# Fitting an antibody Fv to a HicB-like antitoxin

The target was a HicB-like antitoxin domain-containing protein from an unclassified Candidatus Bathyarchaeota archaeon. The site spanned a helical face, the adjacent strands and nearby loops, with hydrophobic side chains set among many glutamates. All structures and binding outcomes described here were computed, and none was measured.

Target sequence: MGGVMVKVKGLKLTVVLREEEEGGYSAQCLELPGCISEGETREETLANIREAIEGYLEAFPEELDQLMRKKELVGDNCLRSYHPFLGVKSLRL

Starting Fv: VH: EVQLQQSGPELVKPGASVKISCKASGYTSVKSSMNWVKQSHGKSLEWIGDIDTDTGKTSYNQKFKARATLTVDKSSSTAYMELRSLTSEDSAVYYCVKRFKIGLNFGNMIVWGTGTTVTVSS VL: DIVMTQSPASLAVSLGQRATISCRASKSLRRRSFNFLHWYQQKPGQPPKLLIYLADNLKSGVPVRFSGSGSGTDFTLNIHPVEEEDVATYYCQHNLESPMTFGSGTKLEIK

Computed backbone of the complex, before any changes:
């Protein structure tokens, strides 16, 4: 499981990719909880999550506004809002 | 912001048909499906079916498949649900619900219409 | 069809206290890392409103006093502290497979 930075609408967003036991990949955007995709390959899954992020922000502009406020409070490093000593879980997730 | 405006209340006789419209306002290039949900007396909720608003491909809950027809008119951004052979058990509020094909496309029923009350009476 | 069983059917809670609502599915709603269970709030005369998706993800704009938990077949919606505006009926819903189905609802009142 690793984080990949993607840029959408001028925002740097963190995507966590996971190779699934049943085959294929899943991806989750940490800054947009529930913005999730899947695919057969890593490349397809990254393309799918990028498309999902774009669609999510276009369809729900209030999510973009709240994300911009969260970035101002926490900065770009939302993974550091987790227990940086213990892992990647976040209270704001 | 996408909003869904449904047609007004319907009072119909048993055996008749009703056709409910659902007009989307606000543009997005994101592909979507229009879903239809029945709510009896403000309690139980039942999924009727969905239609891909781009391709027109439909899928139906088997409970409704024989009596329901879902269509879209892309030029007017309007989806329709026709329900035939109405009985008193069809008296309910009917919602159109747009699901955007974003990520796991079987996820959220994200935008709900205003609801259409159908009353079936003799 | 996956049967969604909610309990209790109704519940009265004092302001500031915790409300706990259960949802049980007749089949596991888990696929890979995700649970395909969602929570809705419906106030009289309004359409349902999504609160929580994929079991434990809070929709943007929903107060943090709402939370979801659970996995597989057993899920919980918690409201703490309960406020006046939380008077509503709450539904769980799955979309793991067709047809998607809803629980019968839980009516929350303030006592």
């Amino acid at each position: 499981m690793g984080g990949v930075m993607v840029k959408v609408k001028g925002l740097k967003l963190t995507v966590v990719l996971r190779e699934e036991e049943e085959g294929g990949y899943s991806a989750q955007c940490l800054e947009l909880p529930g913005c999730i995709s899947e695919g057969e390959t890593r490349e397809e899954t990254l393309a799918n999550i990028r498309e999902a992020i774009e669609g999510y922000l276009e369809a729900f502009p209030e999510e973009l506004d709240q994300l911009m406020r969260k970035k101002e409070l926490v900065g770009d490093n939302c993974l550091r809002s987790y227990h940086p000593f213990l892992g990647v879980k976040s209270l704001r997730l | 912001e996408v909003q869904l405006q449904q047609s007004g209340p319907e009072l119909v006789k048993p055996g008749a048909s009703v056709k409910i419209s659902c007009k989307a306002s606000g543009y997005t290039s994101v592909k979507s499906s229009m879903n239809w949900v029945k709510q009896s007396h403000g309690k139980s909720l039942e999924w009727i079916g969905d239609i891909d608003t781009d391709t027109g491909k439909t899928s139906y809950n088997q409970k409704f498949k024989a009596r329901a027809t879902l269509t879209v008119d892309k030029s007017s951004s309007t989806a329709y649900m026709e329900l035939r052979s109405l009985t008193s058990e069809d008296s309910a509020v009917y919602y159109c619900v747009k699901r955007f094909k974003i990520g796991l496309n079987f996820g959220n029923m994200i935008v709900w219409g205003t609801g259409t009350t159908v009353t079936v009476s003799s | 069809d996956i049967v969604m069983t909610q309990s209790p059917a109704s519940l009265a809670v004092s302001l500031g206290q915790r409300a706990t609502i259960s949802c049980r599915a007749s089949k596991s709603l888990r696929r890979r890392s995700f649970n395909f269970l969602h929570w809705y709030q419906q106030k009289p005369g309004q359409p349902p409103k999504l609160l929580i998706y994929l079991a434990d993800n809070l929709k943007s704009g929903v107060p943090v006093r709402f939370s979801g938990s659970g996995s597989g077949t057993d899920f919980t919606l918690n409201i703490h502290p309960v406020e006046e505006e939380d008077v509503a009926t709450y539904y769980c819903q799955h979309n793991l497979e067709s047809p998607m189905t809803f629980g019968s609802g839980t009516k929350l009142e303030i006592k």

Numbering runs sequentially along each chain rather than following an antibody scheme. Binder residues carry the prefix VH or VL, and unprefixed residues belong to the target. Each mutant was made from, and compared with, the running best, initially the starting Fv.

## The helical face and its surroundings

For VH I102→L + VL S60→I, predicted affinity was maintained. VH I102, in CDR-H3, had packed against A52, G55 and Y56, and leucine kept the first two. VL S60, in CDR-L2, traded hydrogen bonds to E63 and Q66 for packing against E63 and F85, perhaps an even exchange. The starting Fv remained the running best.

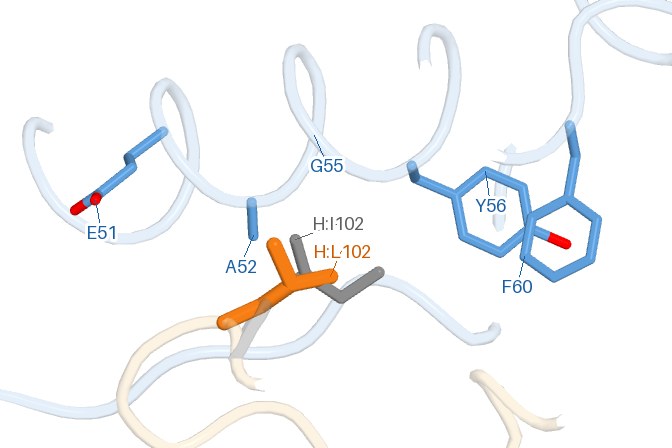
VH I102→L is shown near A52, G55 and Y56, with the old side chain gray, the new one orange and target residues blue. The close-ups each come from a single predicted structure, whose polar contacts are dashed; the discussion ignores those that don't recur across predictions.

Bearing VH S29→T + VL R31→Y, the binder was predicted to bind with unchanged strength. In CDR-H1, serine had only grazed E58, whereas threonine hydrogen-bonded to it through both backbone and side chain. In CDR-L1, tyrosine replaced a salt bridge to E38 with a faint contact. Gain and loss may have cancelled.

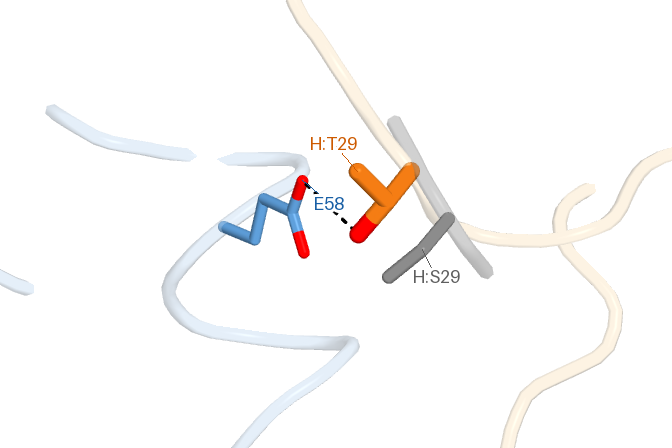
VH S29→T is shown beside E58.

The computed effect of VH V111→D + VL S60→E was neutral. Neither residue at VH 111 engaged the target steadily. VL E60 replaced the serine's hydrogen bonds with a like charge near E63, and VH V30 left G55. A new salt bridge from VL R32 to E40 may have compensated.

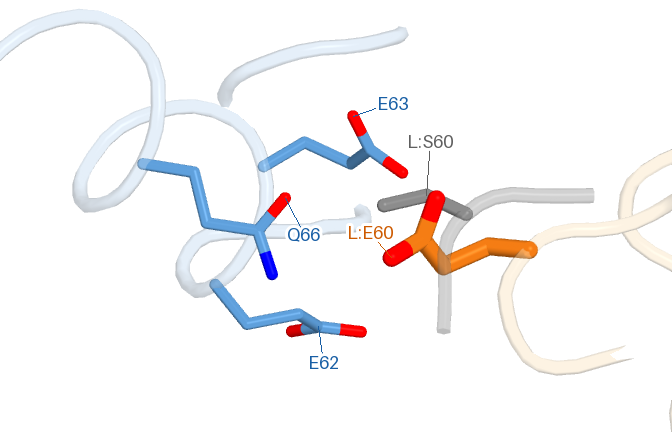
VL S60→E is shown near E62, E63 and Q66.

The VH S29→N + VH F100→M mutant was predicted to be as good a binder as the running best. Asparagine turned the light touch on E58 into packing and a hydrogen bond, while VL R32 gained bonds to E22 and E40. Methionine covered A59 and F60 as phenylalanine had, suggesting that this patch accepted a large nonpolar group without a ring.

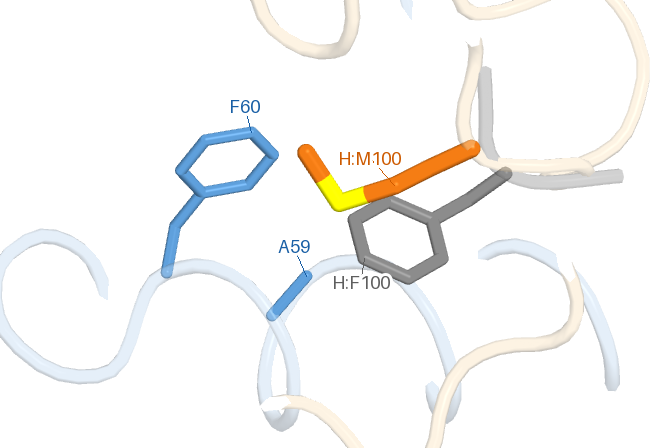
VH F100→M is shown beside A59 and F60.

With VH Y27→H + VH I102→Y, modelled affinity held steady. Histidine packed against E58, where the original tyrosine had made no stable contact. VH Y102 lay against E51 and A52, giving up G55 and Y56, so this part of the helix seemed to accommodate different shapes.

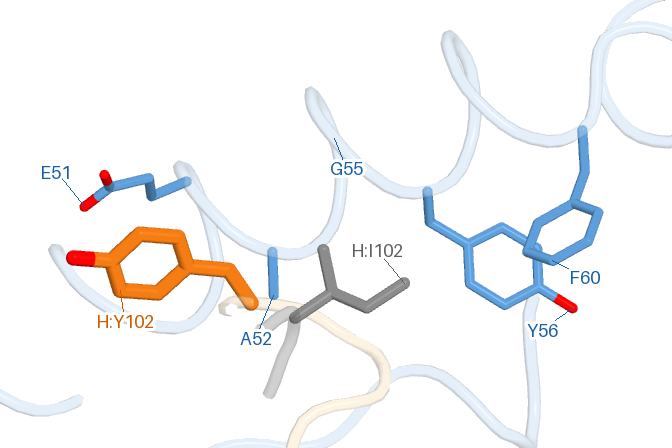
VH I102→Y is shown with E51, A52, G55 and Y56.

Carrying VH I102→S + VH F106→M, the binder was expected to bind about as strongly as before. The small, polar serine lost the isoleucine's helix packing, while methionine reached I36 from a previously unengaged position. The pose shifted, and salt bridges formed from VL R30 to E22 and VL R32 to E40, possibly offsetting the loss.

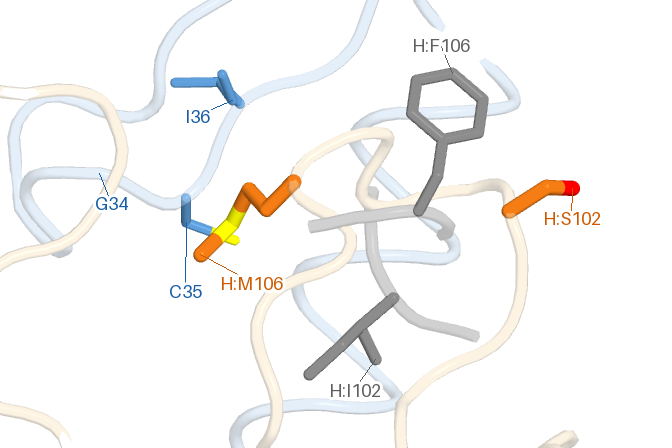
VH I102→S + VH F106→M is shown with G34, C35 and I36, the old binder laid onto the new pose.

## The borders of the site

The predicted effect of VH V30→L + VL S33→K was a large reduction in binding. VH V30 had rested on G55, and VL S33 had hydrogen-bonded to R18. No reliable pose emerged, so the cause was uncertain. Leucine may have crowded the helix, or lysine may have been repelled by R18. Both edits were discarded.

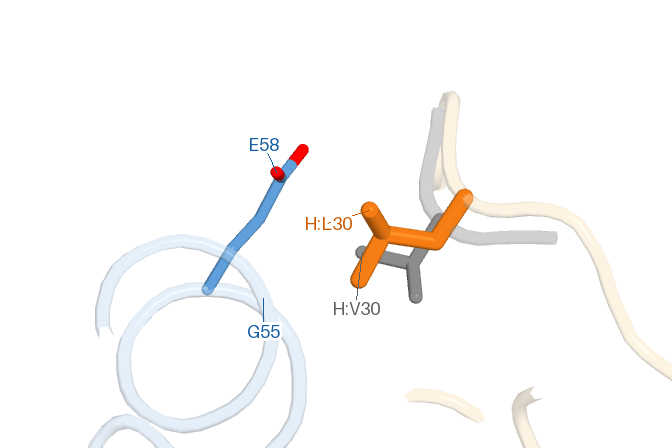
VH V30→L is shown near G55 and E58, the mutant laid onto the earlier design's pose.

The VL S33→W + VL S60→Y mutant was a worse predicted binder than the running best, and it could not be placed with confidence. Bulky rings replaced serines that had hydrogen-bonded to R18 and to E63 and Q66. Because VL 60 had tolerated other replacements, suspicion fell more on VL 33, although neither edit was tested alone.

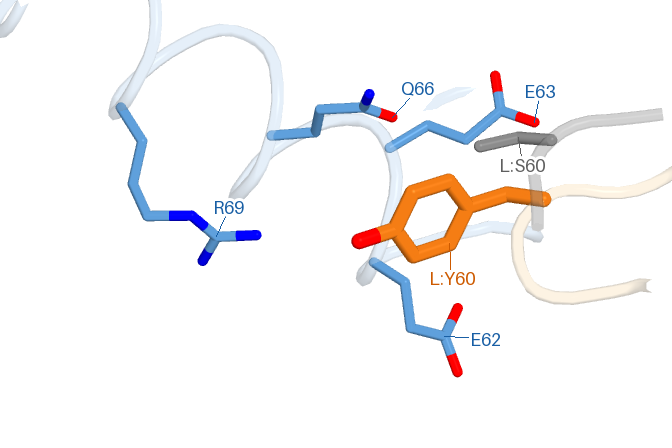
VL S60→Y is shown near E62, E63, Q66 and R69.

For VH Y27→K + VH G103→S, computed affinity was maintained. Lysine came within reach of E58 but only brushed it. VH G103 had lightly touched I36, S37 and A52, and serine kept just the I36 contact. Neighbouring VH I102 lost its packing on A52 and G55, which again appeared dispensable.

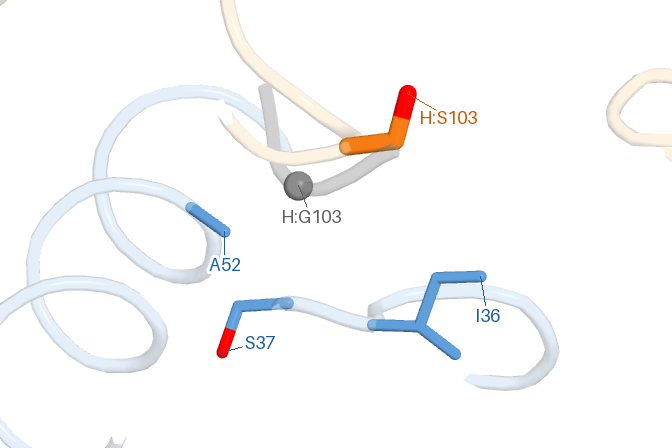
VH G103→S is shown with I36, S37 and A52.

Bearing VH M109→F + VL L96→Y, the binder showed no change in predicted strength. Neither position, in CDR-H3 and CDR-L3 respectively, contacted the target steadily before or after. VL R32 gained a salt bridge to E40, while VH F100 left A59 and VL Y53 stopped packing on P33. The starting Fv still stood as the running best.

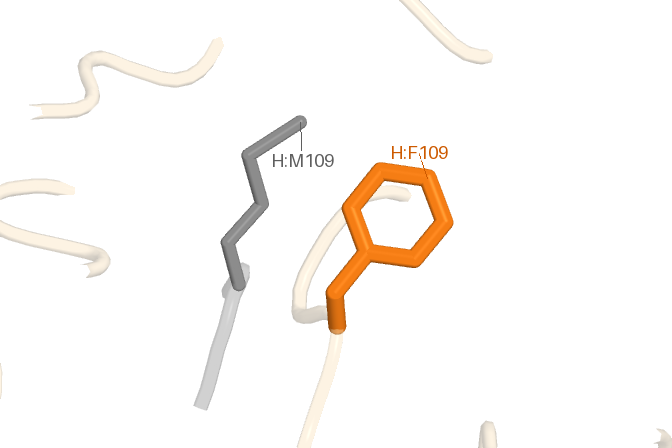
VH M109→F is shown, with no target residue close enough to be drawn.

## CDR-H3 and the neighbouring VL loops

The computed effect of VH M109→A + VL R31→Y was an improvement. Alanine packed against Y56 and F60, which neither methionine nor phenylalanine had done, so a small side chain plausibly let the loop settle closer. VL Y31 replaced the salt bridge to E38 with a hydrogen bond and packing, while VL Y53 lost its hydrogen bond to P33. The tyrosine edit had earlier appeared in a neutral mutant, which hinted at a role for alanine without isolating it. Both edits entered the running best.

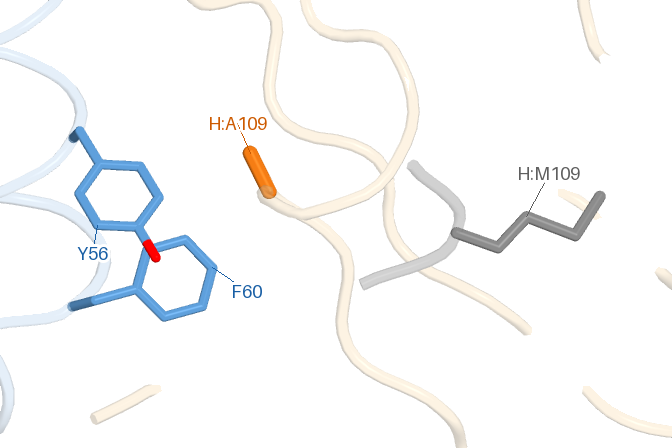
VH M109→A is shown with Y56 and F60, the old binder laid onto the new pose.

The VH G103→P + VL S60→A mutant was modelled as a worse binder than the running best. Proline packed on E51 and A52, where glycine had grazed I36 and A52, but adjacent VH L104 lost its backbone hydrogen bond with I36. VH S29 also lost a backbone bond to E58. VL 60 made only faint contacts as serine or alanine. Since VH S103 had been tolerated, proline's rigid backbone was a likely cause, and the mutant was dropped.

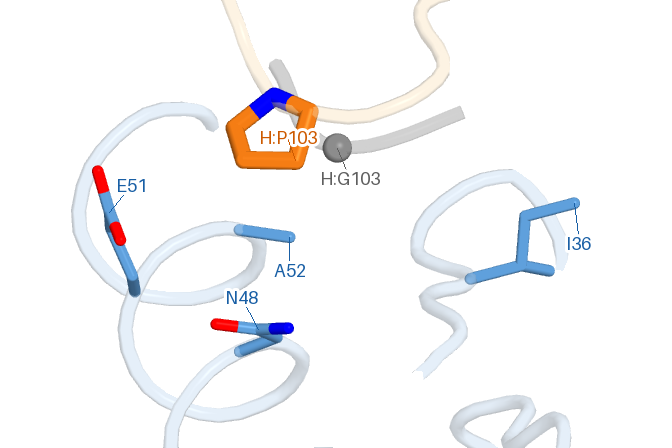
VH G103→P is shown with I36, N48, E51 and A52.

With VH F100→V + VL R32→N, predicted affinity fell sharply, and no dependable pose was found. VH F100 had covered A59 and F60. VL R32 had packed on E20, hydrogen-bonded to the G23 backbone and formed a salt bridge with E38. Valine lacked the reach of phenylalanine or methionine, and asparagine lacked arginine's length and charge, so either edit could have been responsible. Neither was kept.

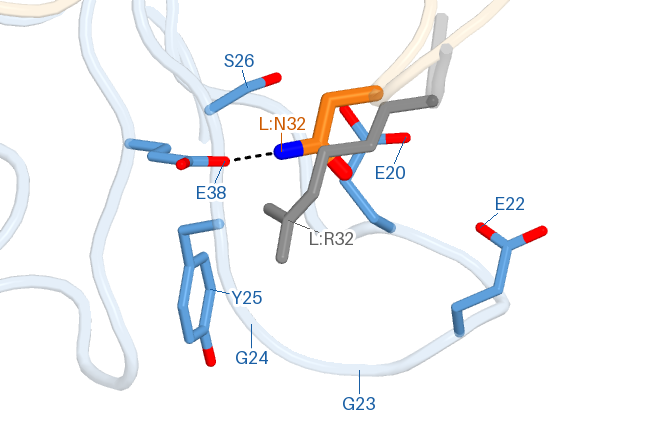
VL R32→N is shown among E20, G23 and E38.

Carrying VH N108→H + VL L96→T, the binder was predicted to bind more strongly. Asparagine had packed on G34, and the broader histidine ring reached Y56 as well. VL 96 stayed out of contact, while hydrogen bonds from VL S33 to E20 and VL Y53 to G34 disappeared. The added packing may have helped, but an indirect effect of threonine was also possible. This mutant became the running best.

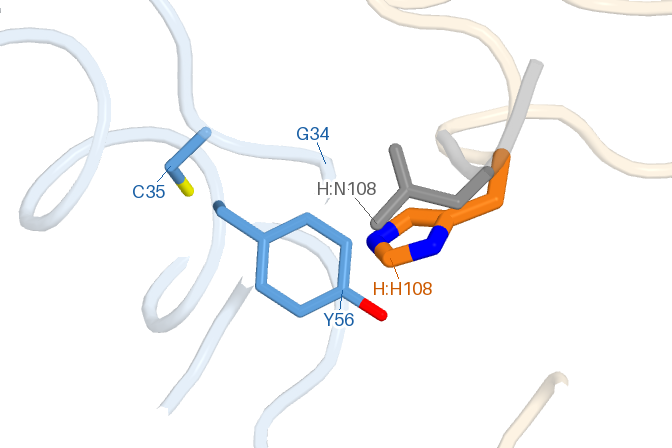
VH N108→H is shown with G34, C35 and Y56.

## Around the P33–E38 segment

The modelled effect of VL Y31→K + VL L54→Y was a large reduction in binding. Lysine lost the tyrosine's hydrogen bond and packing with E38 and formed no salt bridge, despite its opposite charge. VL Y54 kept the leucine's contact with I36 and added G34, and VL S33 regained its bond to E20. Losing E38 may have contributed, though the contacts did not fully explain so large a fall. The running best was retained.

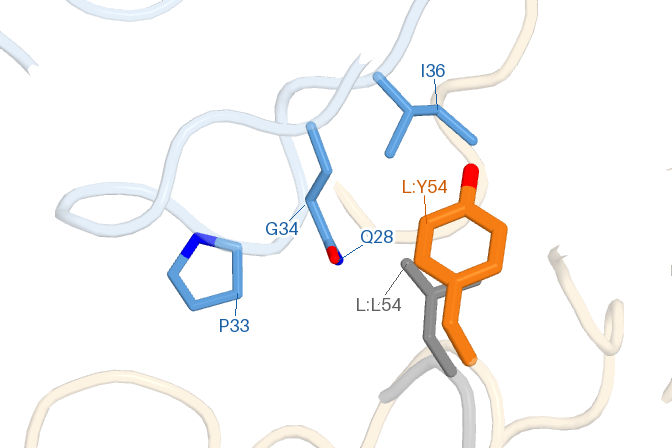
VL L54→Y is shown with Q28, P33, G34 and I36.

The VH H108→N + VL N57→S mutant was predicted to match the running best. Restoring asparagine kept G34 but gave up Y56, and VL S57 merely grazed Q28 and P33, where VL N57 had packed on P33. The hydrogen bonds from VL S33 to E20 and VL Y53 to G34 returned. Histidine therefore seemed inessential, though it stayed in the running best.

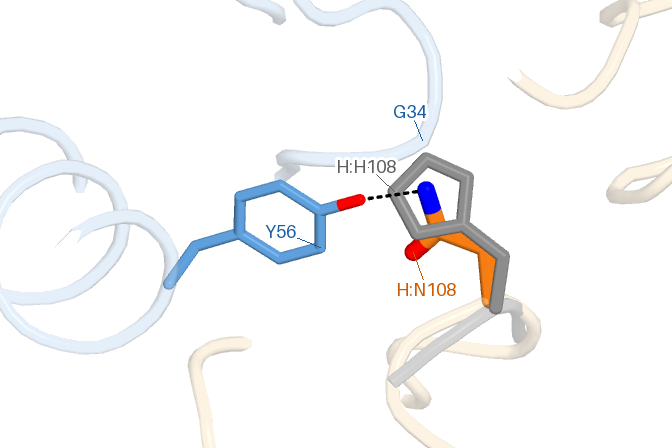
VH H108→N is shown beside G34 and Y56.

For VL F36→L + VL D56→S, predicted affinity improved. Leucine gave up the phenylalanine's packing on I36, and VL 56 had no steady contact in either form. Elsewhere, VL S33 gained hydrogen bonds to R18 and E20, and VL Y53 gained one to the G34 backbone. VH H108 and VH A109 left Y56, and VL F34 left Q28. The benefit was probably indirect, perhaps from reseated VL loops or from one less negative charge near an acidic target. Both edits were carried forward.

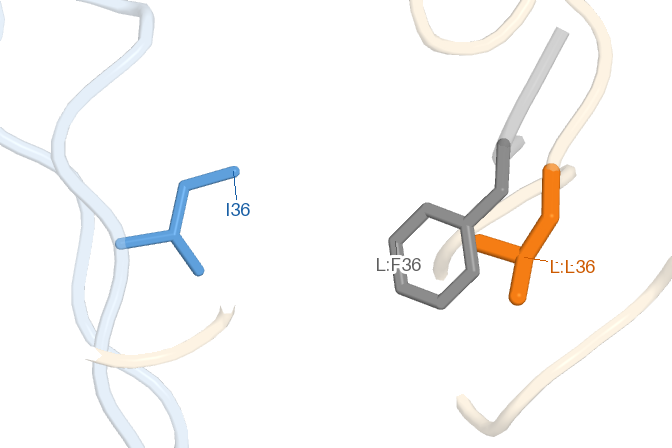
VL F36→L is shown beside I36.

## What the target wants from a binder

The best design overall carried VH N108→H + VH M109→A + VL R31→Y + VL F36→L + VL D56→S + VL L96→T. It was predicted to bind far better than the starting Fv, with a confidently modelled interface.

Final Fv: VH: EVQLQQSGPELVKPGASVKISCKASGYTSVKSSMNWVKQSHGKSLEWIGDIDTDTGKTSYNQKFKARATLTVDKSSSTAYMELRSLTSEDSAVYYCVKRFKIGLNFGHAIVWGTGTTVTVSS VL: DIVMTQSPASLAVSLGQRATISCRASKSLRYRSFNLLHWYQQKPGQPPKLLIYLASNLKSGVPVRFSGSGSGTDFTLNIHPVEEEDVATYYCQHNTESPMTFGSGTKLEIK

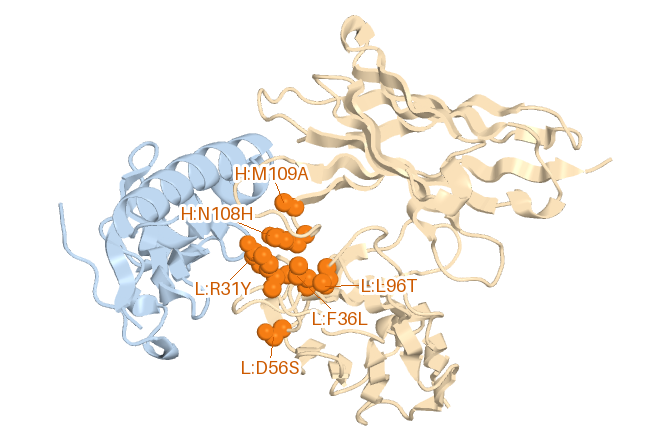
The whole final complex is shown with the target pale blue, the binder pale orange and the side chains that differ from the start as orange spheres.

On the helical side, the predictions favored a large hydrophobic residue at VH 100 over A59 and F60, with a small one at VH 109 beside F60. VH V30 rested on G55 and E58, and a small polar residue at VH 29 hydrogen-bonded to E58. VH 102 tolerated varied side chains. At the strand, the favored arrangement was a flexible VH 103 next to VH L104, whose backbone paired with I36.

On the VL side, the predictions favored hydrogen bonding to the charged patch: tyrosine at VL 31 for E38, arginine at VL 32 for G23 and E38, and serine at VL 33 for R18 and E20. Aromatic VL F34 covered S26 and I36, while VL Y53 covered P33 and G34, with VH H108 also bonding to G34.

The predictions disfavored mutants with large residues at VL 33, proline at VH 103, shortened side chains at VH 100 and VL 32, or lysine at VL 31 with tyrosine at VL 54. Because the edits came in pairs, these warnings applied most firmly to the combinations tried.